# A minibinder against a putative quinol monooxygenase

The surface that this binder covers on a putative quinol monooxygenase from Rhodobacterales is a patchwork of helix, strand and loop. Hydrophobic side chains lie among charged ones and accessible backbone groups, and the binder faces them with its first and third helices.

Target sequence: MTEFCISAGIEATGVLPLAETEALLAGLVRATATEPGCIAFEIRQSLEDPRKFTLWERWTSEAALKAHYDYPHTRHVLETGATRVVYIEKLGAIGQAVPAPAQE

Starting binder sequence: NSSSDDEIKRHFMTAIFRQVEKAIRETSDPEKLRELRELREAVRAALESGEYEGFSADQDELIRIKRQ

Co-folded model of the target and the binder:
Amino acid sequence: MTEFCISAGIEATGVLPLAETEALLAGLVRATATEPGCIAFEIRQSLEDPRKFTLWERWTSEAALKAHYDYPHTRHVLETGATRVVYIEKLGAIGQAVPAPAQE
Amino acid sequence: NSSSDDEIKRHFMTAIFRQVEKAIRETSDPEKLRELRELREAVRAALESGEYEGFSADQDELIRIKRQ
């Protein structure tokens, strides 16, 4: 199984008050943690600019990430327009080699 | 340029499309309505073509219209 990892940066748009955007994102973290394919889903707020947030995500597969975008809790946050995406990066482990065939 | 990047962009563009449609239903300002209808058609065209390079610009345009 190859994990599908994401690092992302988002910003509050001001469409909602910042406190409401923070509450939406906190709710998203809690709901996403219940998804079967979610290994880790974390959001951290910048100490220097409170409108900026960084996401760290680990998924069991790319299909799990696709399913995440179809959950009502995810769609709700996206459809509010409270955030905009600054960047998204797919990430792999440094130095991970293809496993050798097992010897029995 | 992976398929997962395009799929993520498609989800964001779909969300933008839904937001634009909601804004159209909720606004009576003729100039906002004209801008929103133009944006809707641009977003629809991107979704139909599968060319999502403009999704950030479309998101920013929606934010601008909502704020005016």

All structures and binding outcomes here come from computation, not from experiment.

The binder's first helix meets the hydrophobic target residues L65, Y69, L78, V85 and I88, while its third helix lies near target T13, T83 and R84. Each variant is compared with the parent sequence, the highest-ranked design up to that point, which changes only where stated. Replacements are always in the binder, and target residues are identified as such.

## I8T/F12Y/R18N/F55Y

In the event of I8T/F12Y/R18N/F55Y, predicted affinity falls. In the parent, I8, F12 and F55 together cover the hydrophobic patch, and R18 forms a salt bridge with target E79. The variant cannot be placed reliably on the target. Adding hydroxyl groups to a nonpolar contact may be costly, but no single replacement can be blamed.

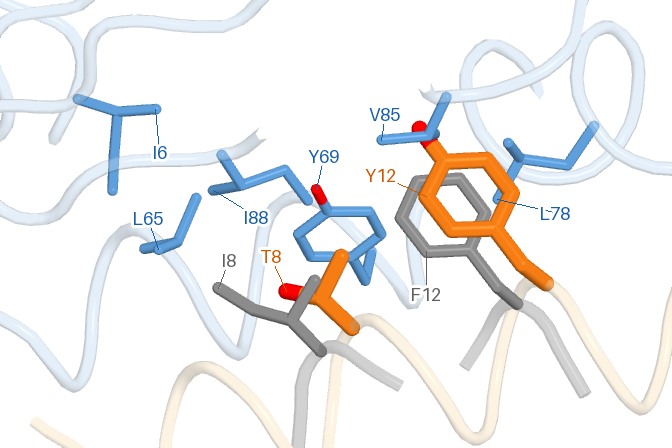
F12Y and I8T near target L65, Y69, L78, V85 and I88, with old side chains gray, new ones orange and target residues blue. Throughout, dashed lines are the polar contacts of just the one model drawn; the description keeps to bonds found in a majority of the models.

## S4T/R18K/Q59R/R67Q

With S4T/R18K/Q59R/R67Q, the modeled hold on the target loosens greatly. The parent's S4 hydrogen-bonds to target E62 and K90, Q59 to the backbone of target T83, and R67 to that of target T13. The variant's position is uncertain, though Q59R may be unfavorable because it brings positive charge beside target R84.

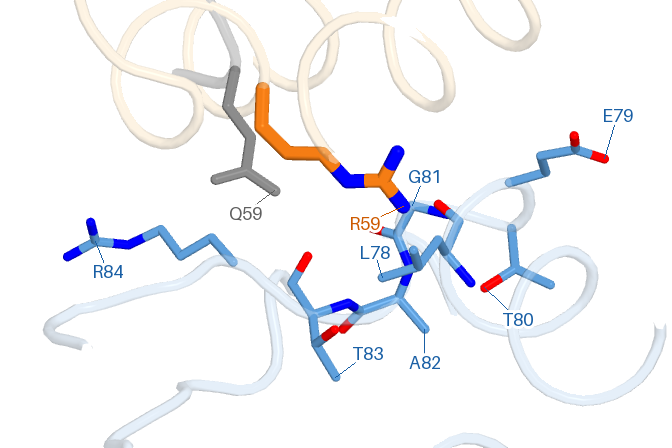
Q59R, laid onto the parent's pose, near target G81, T83 and R84.

## E7N/F12G

Modeling suggests that E7N/F12G costs the binder much of its affinity. E7 originally rests against target K66, and the F12 ring against target Y69, L78, V85 and I88. No dependable complex emerges. Glycine offers nothing in place of that ring and tends to destabilize helices, and either effect could contribute.

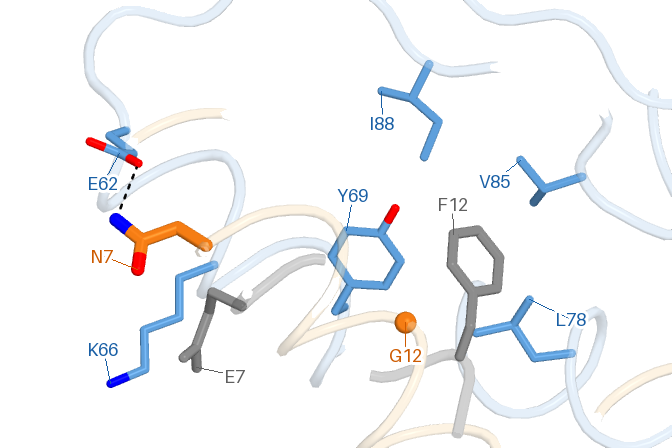
F12G and E7N near target K66, Y69, L78, V85 and I88.

## R18N/Q19R/Q59H/D60A

Given R18N/Q19R/Q59H/D60A, affinity will probably drop sharply. The replacements remove the side chains that form salt bridges with target E79 and R84, and both glutamines that hydrogen-bond to the target backbone, at L78 and T83. With the new arrangement unresolved, these losses cannot be weighed separately.

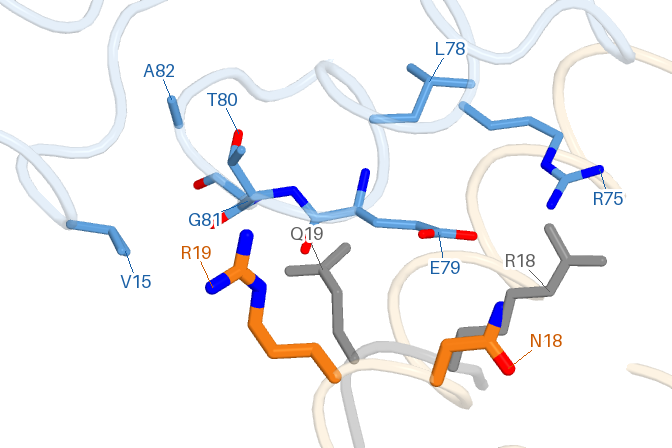
Q19R and R18N, laid onto the parent's pose, near target R75, L78 and E79.

## A15V/R18Q/F55I/I63F

With A15V/R18Q/F55I/I63F, the predicted grip weakens. The parent's small A15 sits against target L78, F55 against target V85, and I63 against target T13 and R84. The model settles on no clear binding mode. Extra bulk at 15 or 63 may crowd the interface, although R18Q also gives up a charge pair.

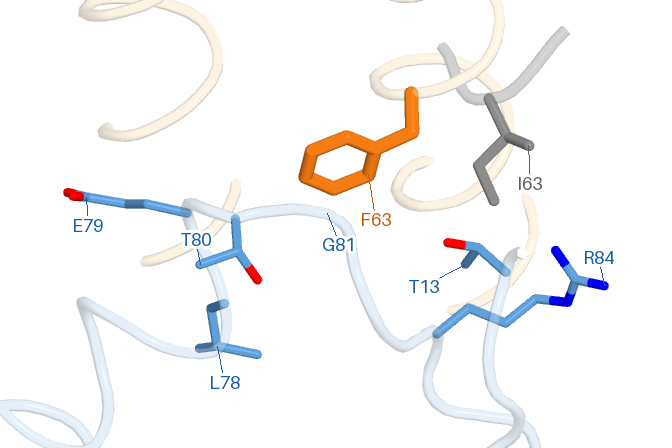
I63F near target T13, G81 and R84.

## S4T/F55Y

Modeling indicates that the binder gains a great deal of affinity upon S4T/F55Y, and this variant becomes the parent sequence. T4 hydrogen-bonds to target E62 and lies against target E62 and K66, giving up the serine's contact with target K90. Y55 has no lasting target contact, whereas F55 touched target V85. Elsewhere, binder H11 gains a hydrogen bond to the backbone of target Y69.

Threonine keeps a hydroxyl and adds a methyl group, which may seat the first helix better, but the gain belongs to the pair. Each replacement also appeared in an earlier losing variant, so a group's failure says little about any one member.

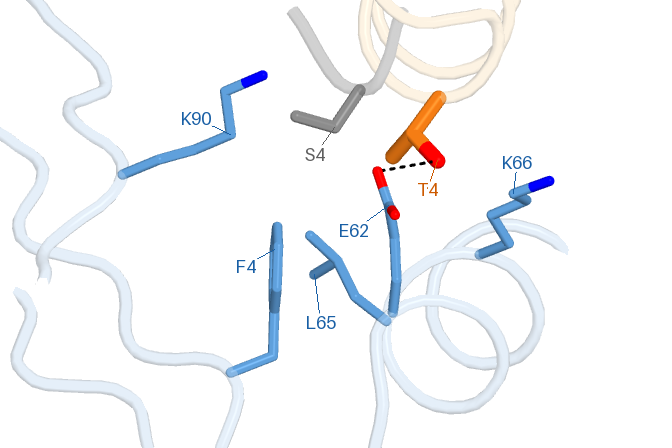
S4T near target E62, L65, K66 and K90.

## E7I/H11F/F12I/D60Y

In the event of E7I/H11F/F12I/D60Y, expected affinity falls steeply. Phenylalanine cannot reproduce the side-chain hydrogen bonding of H11, isoleucine lacks the broad face of F12, and tyrosine has no charge to pair with target R84 as D60 does. No trustworthy pose results, suggesting that nonpolar surface alone cannot substitute for matched chemistry.

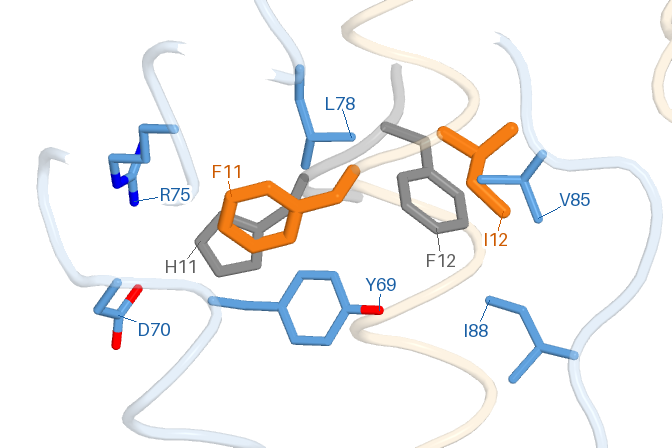
H11F and F12I near target Y69, D70, L78, V85 and I88.

## S2R/D5E/A15E/Q59M

With S2R/D5E/A15E/Q59M, the computed hold is much looser. In the parent, S2 grazes target K90, D5 forms a salt bridge with it, and A15 nestles against target L78 and E79. The variant's placement is uncertain. Glutamate at 15 could repel target E79, and methionine at 59 lacks the amide suited to bonding with target T83.

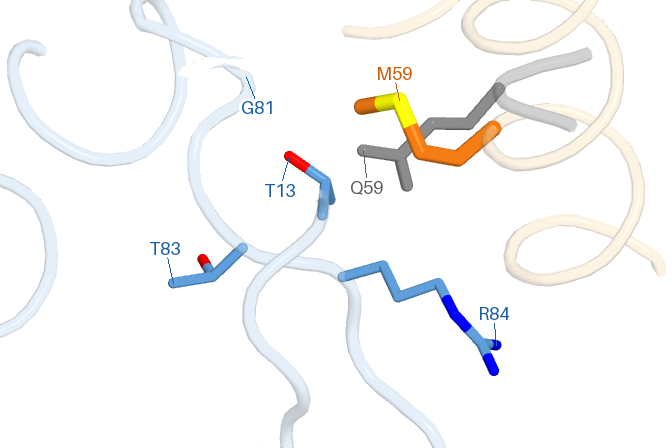
Q59M near target G81, T83 and R84.

## N1S/F17L/S49A/K66I

The model suggests that N1S/F17L/S49A/K66I raises affinity, and all four replacements pass into the parent sequence. Binder N1 and K66 only brushed target K90 and V15, respectively, and none of the new residues makes a consistent target contact. The contacts therefore do not explain the gain. Leucine and alanine both favor helices, so an effect on the binder's own fold is possible.

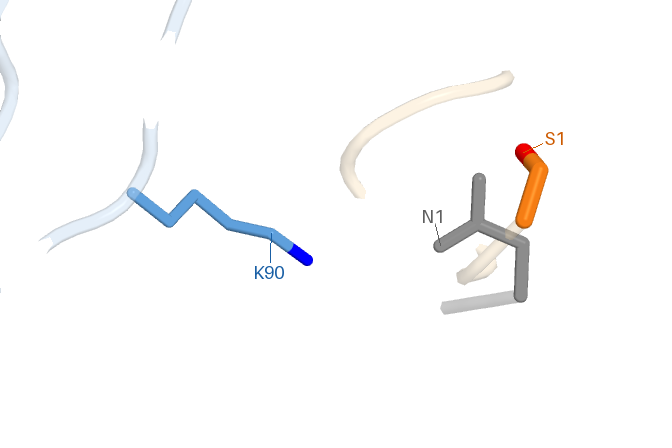
N1S near target K90.

## S56N/Q59R

Given S56N/Q59R, affinity is likely to decrease greatly. N56 trades the serine's hydrogen bond to target R84 for one to the backbone of target V85. R59 still lies against target R84 but loses the bond to the T83 backbone. Binder R67 gains a bond to the backbone of target G14, which apparently does not make up for the disturbance around target R84.

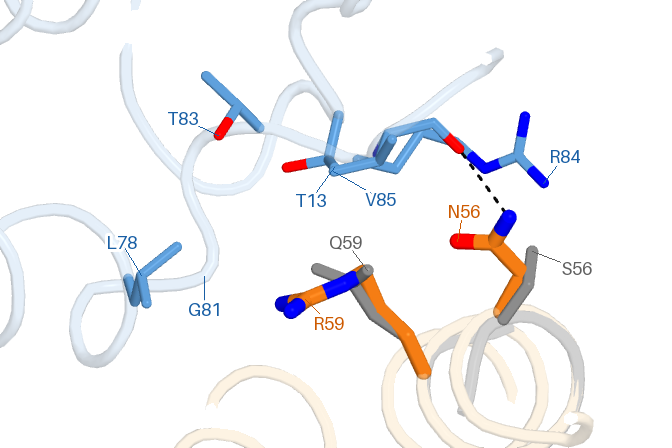
Q59R and S56N near target T83, R84 and V85.

## Q59R/R67L

With Q59R/R67L, the predicted hold slackens markedly. R59 merely skims target L78, G81, T83 and R84, while L67 touches target G14 but cannot replace the arginine's bond to the backbone of target T13. The third helix thus loses hydrogen bonds that plausibly fix its position, and a restored salt bridge between binder R18 and target E79 does not compensate.

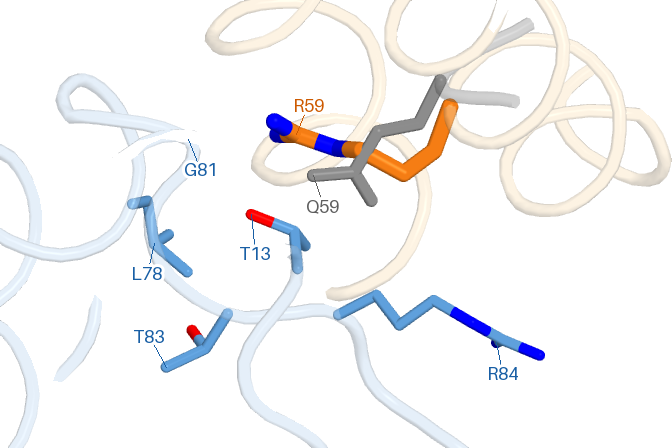
Q59R near target L78, G81, T83 and R84.

## E7W/F12M

Modeling suggests that the binder loses affinity upon E7W/F12M. W7 spreads over target L65, K66 and Y69, and M12 retains target Y69, L78 and V85 but misses I88. Meanwhile, binder I8 loses target L65 and Y69, and T4 loses target K66. The large indole seems to displace its neighbors' contacts instead of adding to them.

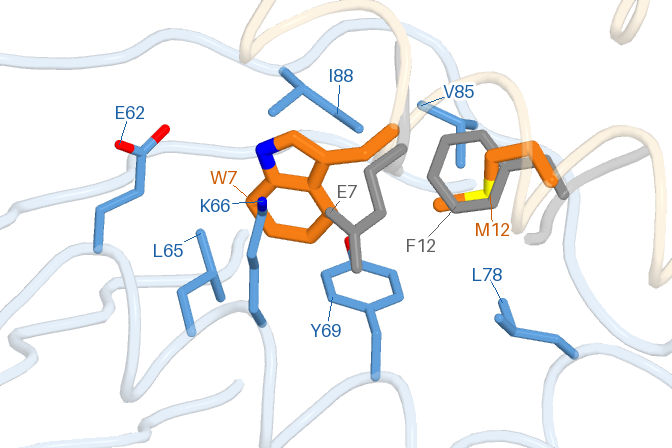
F12M and E7W near target L65, K66, Y69, L78, V85 and I88.

## F12Y/D60Y

In the event of F12Y/D60Y, affinity will probably fall a long way. Y12 keeps the phenylalanine's partners and adds a hydrogen bond to target Y69, and binder R18 again pairs with target E79. Y60, however, forfeits the salt bridge to target R84 and finds no stable substitute. That loss, the cost of burying a hydroxyl at 12, or both may be responsible.

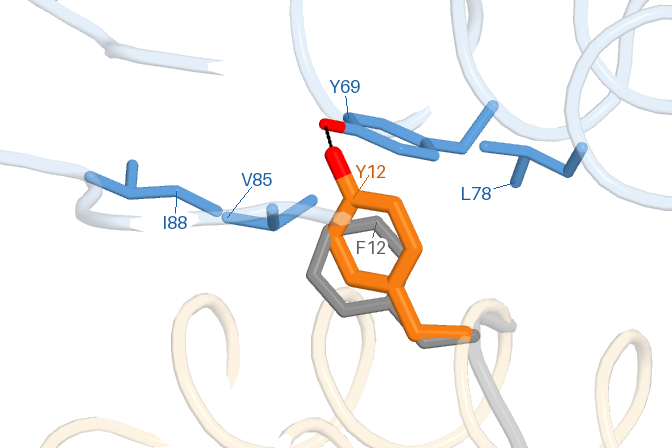
F12Y near target Y69, L78, V85 and I88.

## E7Y/A15D

With E7Y/A15D, the modeled grip loosens considerably. Y7 stays against target K66 and hydrogen-bonds to target D70. D15 forms a salt bridge with target R75, but gives up the alanine's snug contact with target L78 and E79 and sits near the like charge of E79. Binder H11 and R18 gain polar interactions, while Q19 loses target G81. The new bonds probably fail to repay the cost of a carboxylate at this close contact.

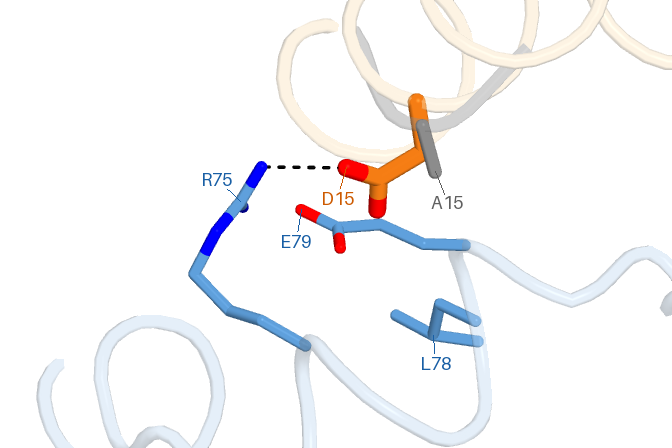
A15D near target R75, L78 and E79.

## S2G/I8V

The computation points to a loss of affinity upon S2G/I8V. G2 drops a faint contact with target K90. V8, one carbon smaller than isoleucine, still meets target Y69 but no longer reaches L65. Poorer filling of the hydrophobic patch is the likelier cause, although it is not tested alone.

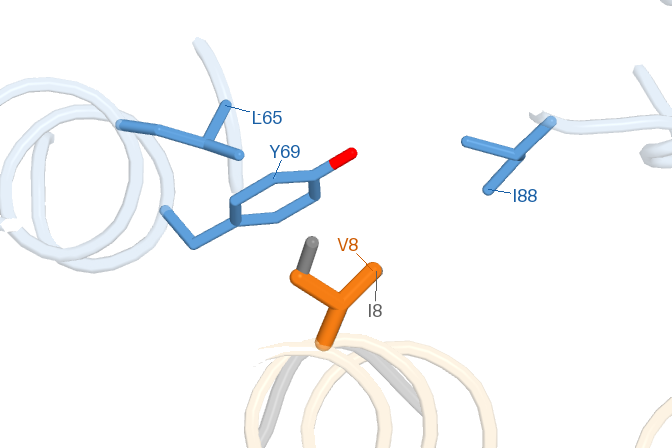
I8V near target L65, Y69 and I88.

## F12L/Q59R/I63V/R67Q

Given F12L/Q59R/I63V/R67Q, predicted affinity drops sharply. Smaller side chains replace F12 on the hydrophobic patch and I63 against target T13, and both residues that bond the third helix to the target backbone change. The binder finds no well-defined position, perhaps because both contacting helices are disturbed at once.

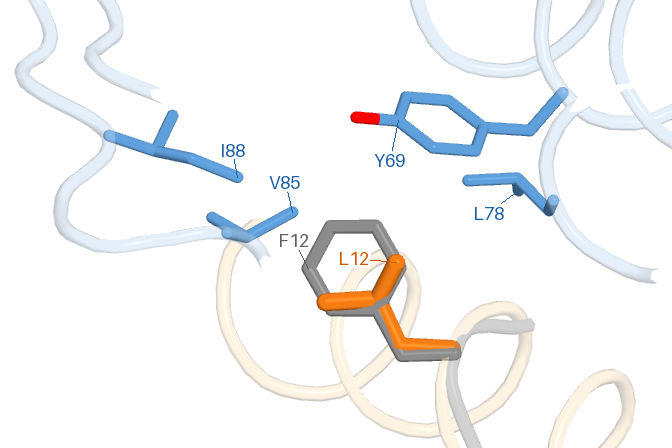
F12L near target Y69, L78, V85 and I88.

## F12A/Q59E

With F12A/Q59E, the expected hold becomes far weaker, and the complex cannot be modeled with confidence. Alanine removes the ring that spans the hydrophobic patch. Glutamate might seem a good neighbor for target R84, but unlike glutamine it has no side-chain hydrogen to donate to a backbone carbonyl. Either change could account for the result.

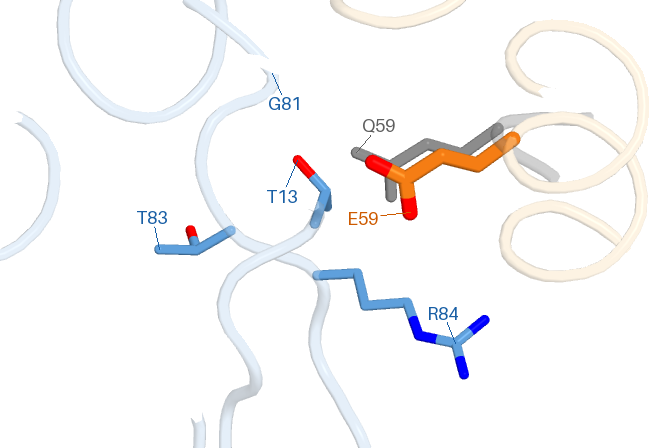
Q59E near target G81, T83 and R84.

## F12T/Q59R

Modeling suggests a large loss of affinity upon F12T/Q59R, with no reliable docked structure. Threonine is presumably too small and polar to reach from target Y69 to I88 as F12 does. Arginine at 59 again displaces the amide that bonds to target T83, and it accompanies a large predicted loss wherever it appears.

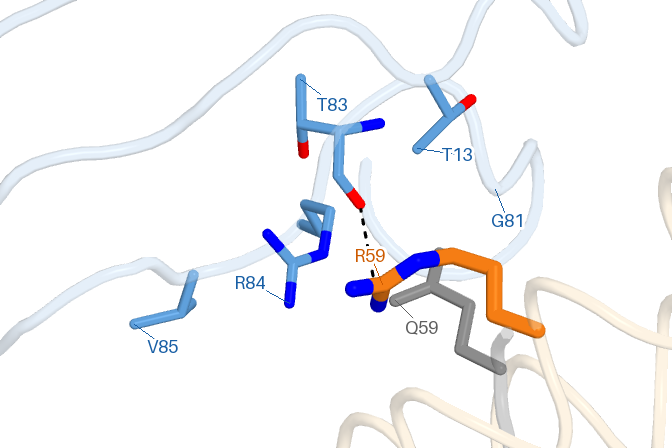
Q59R near target T83, R84 and V85.

## The final design

The best design carries S4T/F55Y and N1S/F17L/S49A/K66I. Its predicted binding is far stronger than that of the starting sequence, and its interface is modeled with confidence.

Final sequence: SSSTDDEIKRHFMTAILRQVEKAIRETSDPEKLRELRELREAVRAALEAGEYEGYSADQDELIRIIRQ

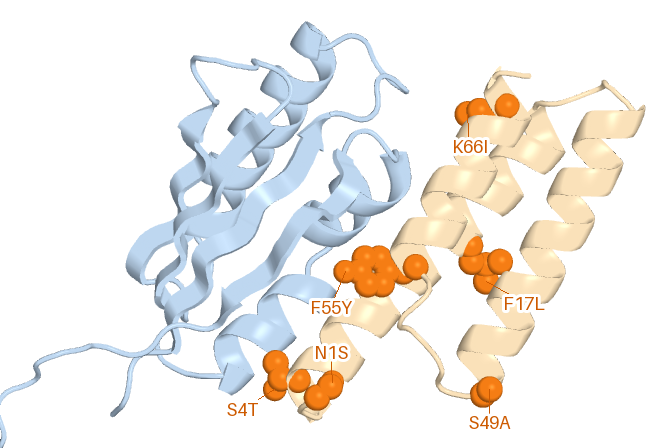
The final complex, with the target pale blue, the binder pale orange and side chains that differ from the start as orange spheres.

## What the target asks of a binder

The predictions favor a close hydrophobic fit along the first helix: phenylalanine at 12 across target Y69, L78, V85 and I88, isoleucine at 8 against target L65 and Y69, and a small alanine at 15 beside target L78. Around these, they favor T4 bonding to target E62, D5 pairing with target K90, and H11 and Q19 bonding to the target backbone. Threonine at 4 is supported only in combination with tyrosine at 55.

On the third helix, the predictions favor glutamine at 59 for the backbone of target T83, serine and aspartate at 56 and 60 for target R84, and isoleucine and arginine at 63 and 67 for target T13.

They disfavor shrinking the side chains at 8 or 12 or making them polar, placing an acid at 15 or a bulky residue at 7, removing the charge at 60, and replacing Q59, notably with arginine. Extra polar bonds, including the salt bridge from R18 to target E79, do not by themselves improve predicted binding. Because every variant combines replacements, these preferences are inferences, firmest at positions 12 and 59, where many different substitutions all accompany predicted losses.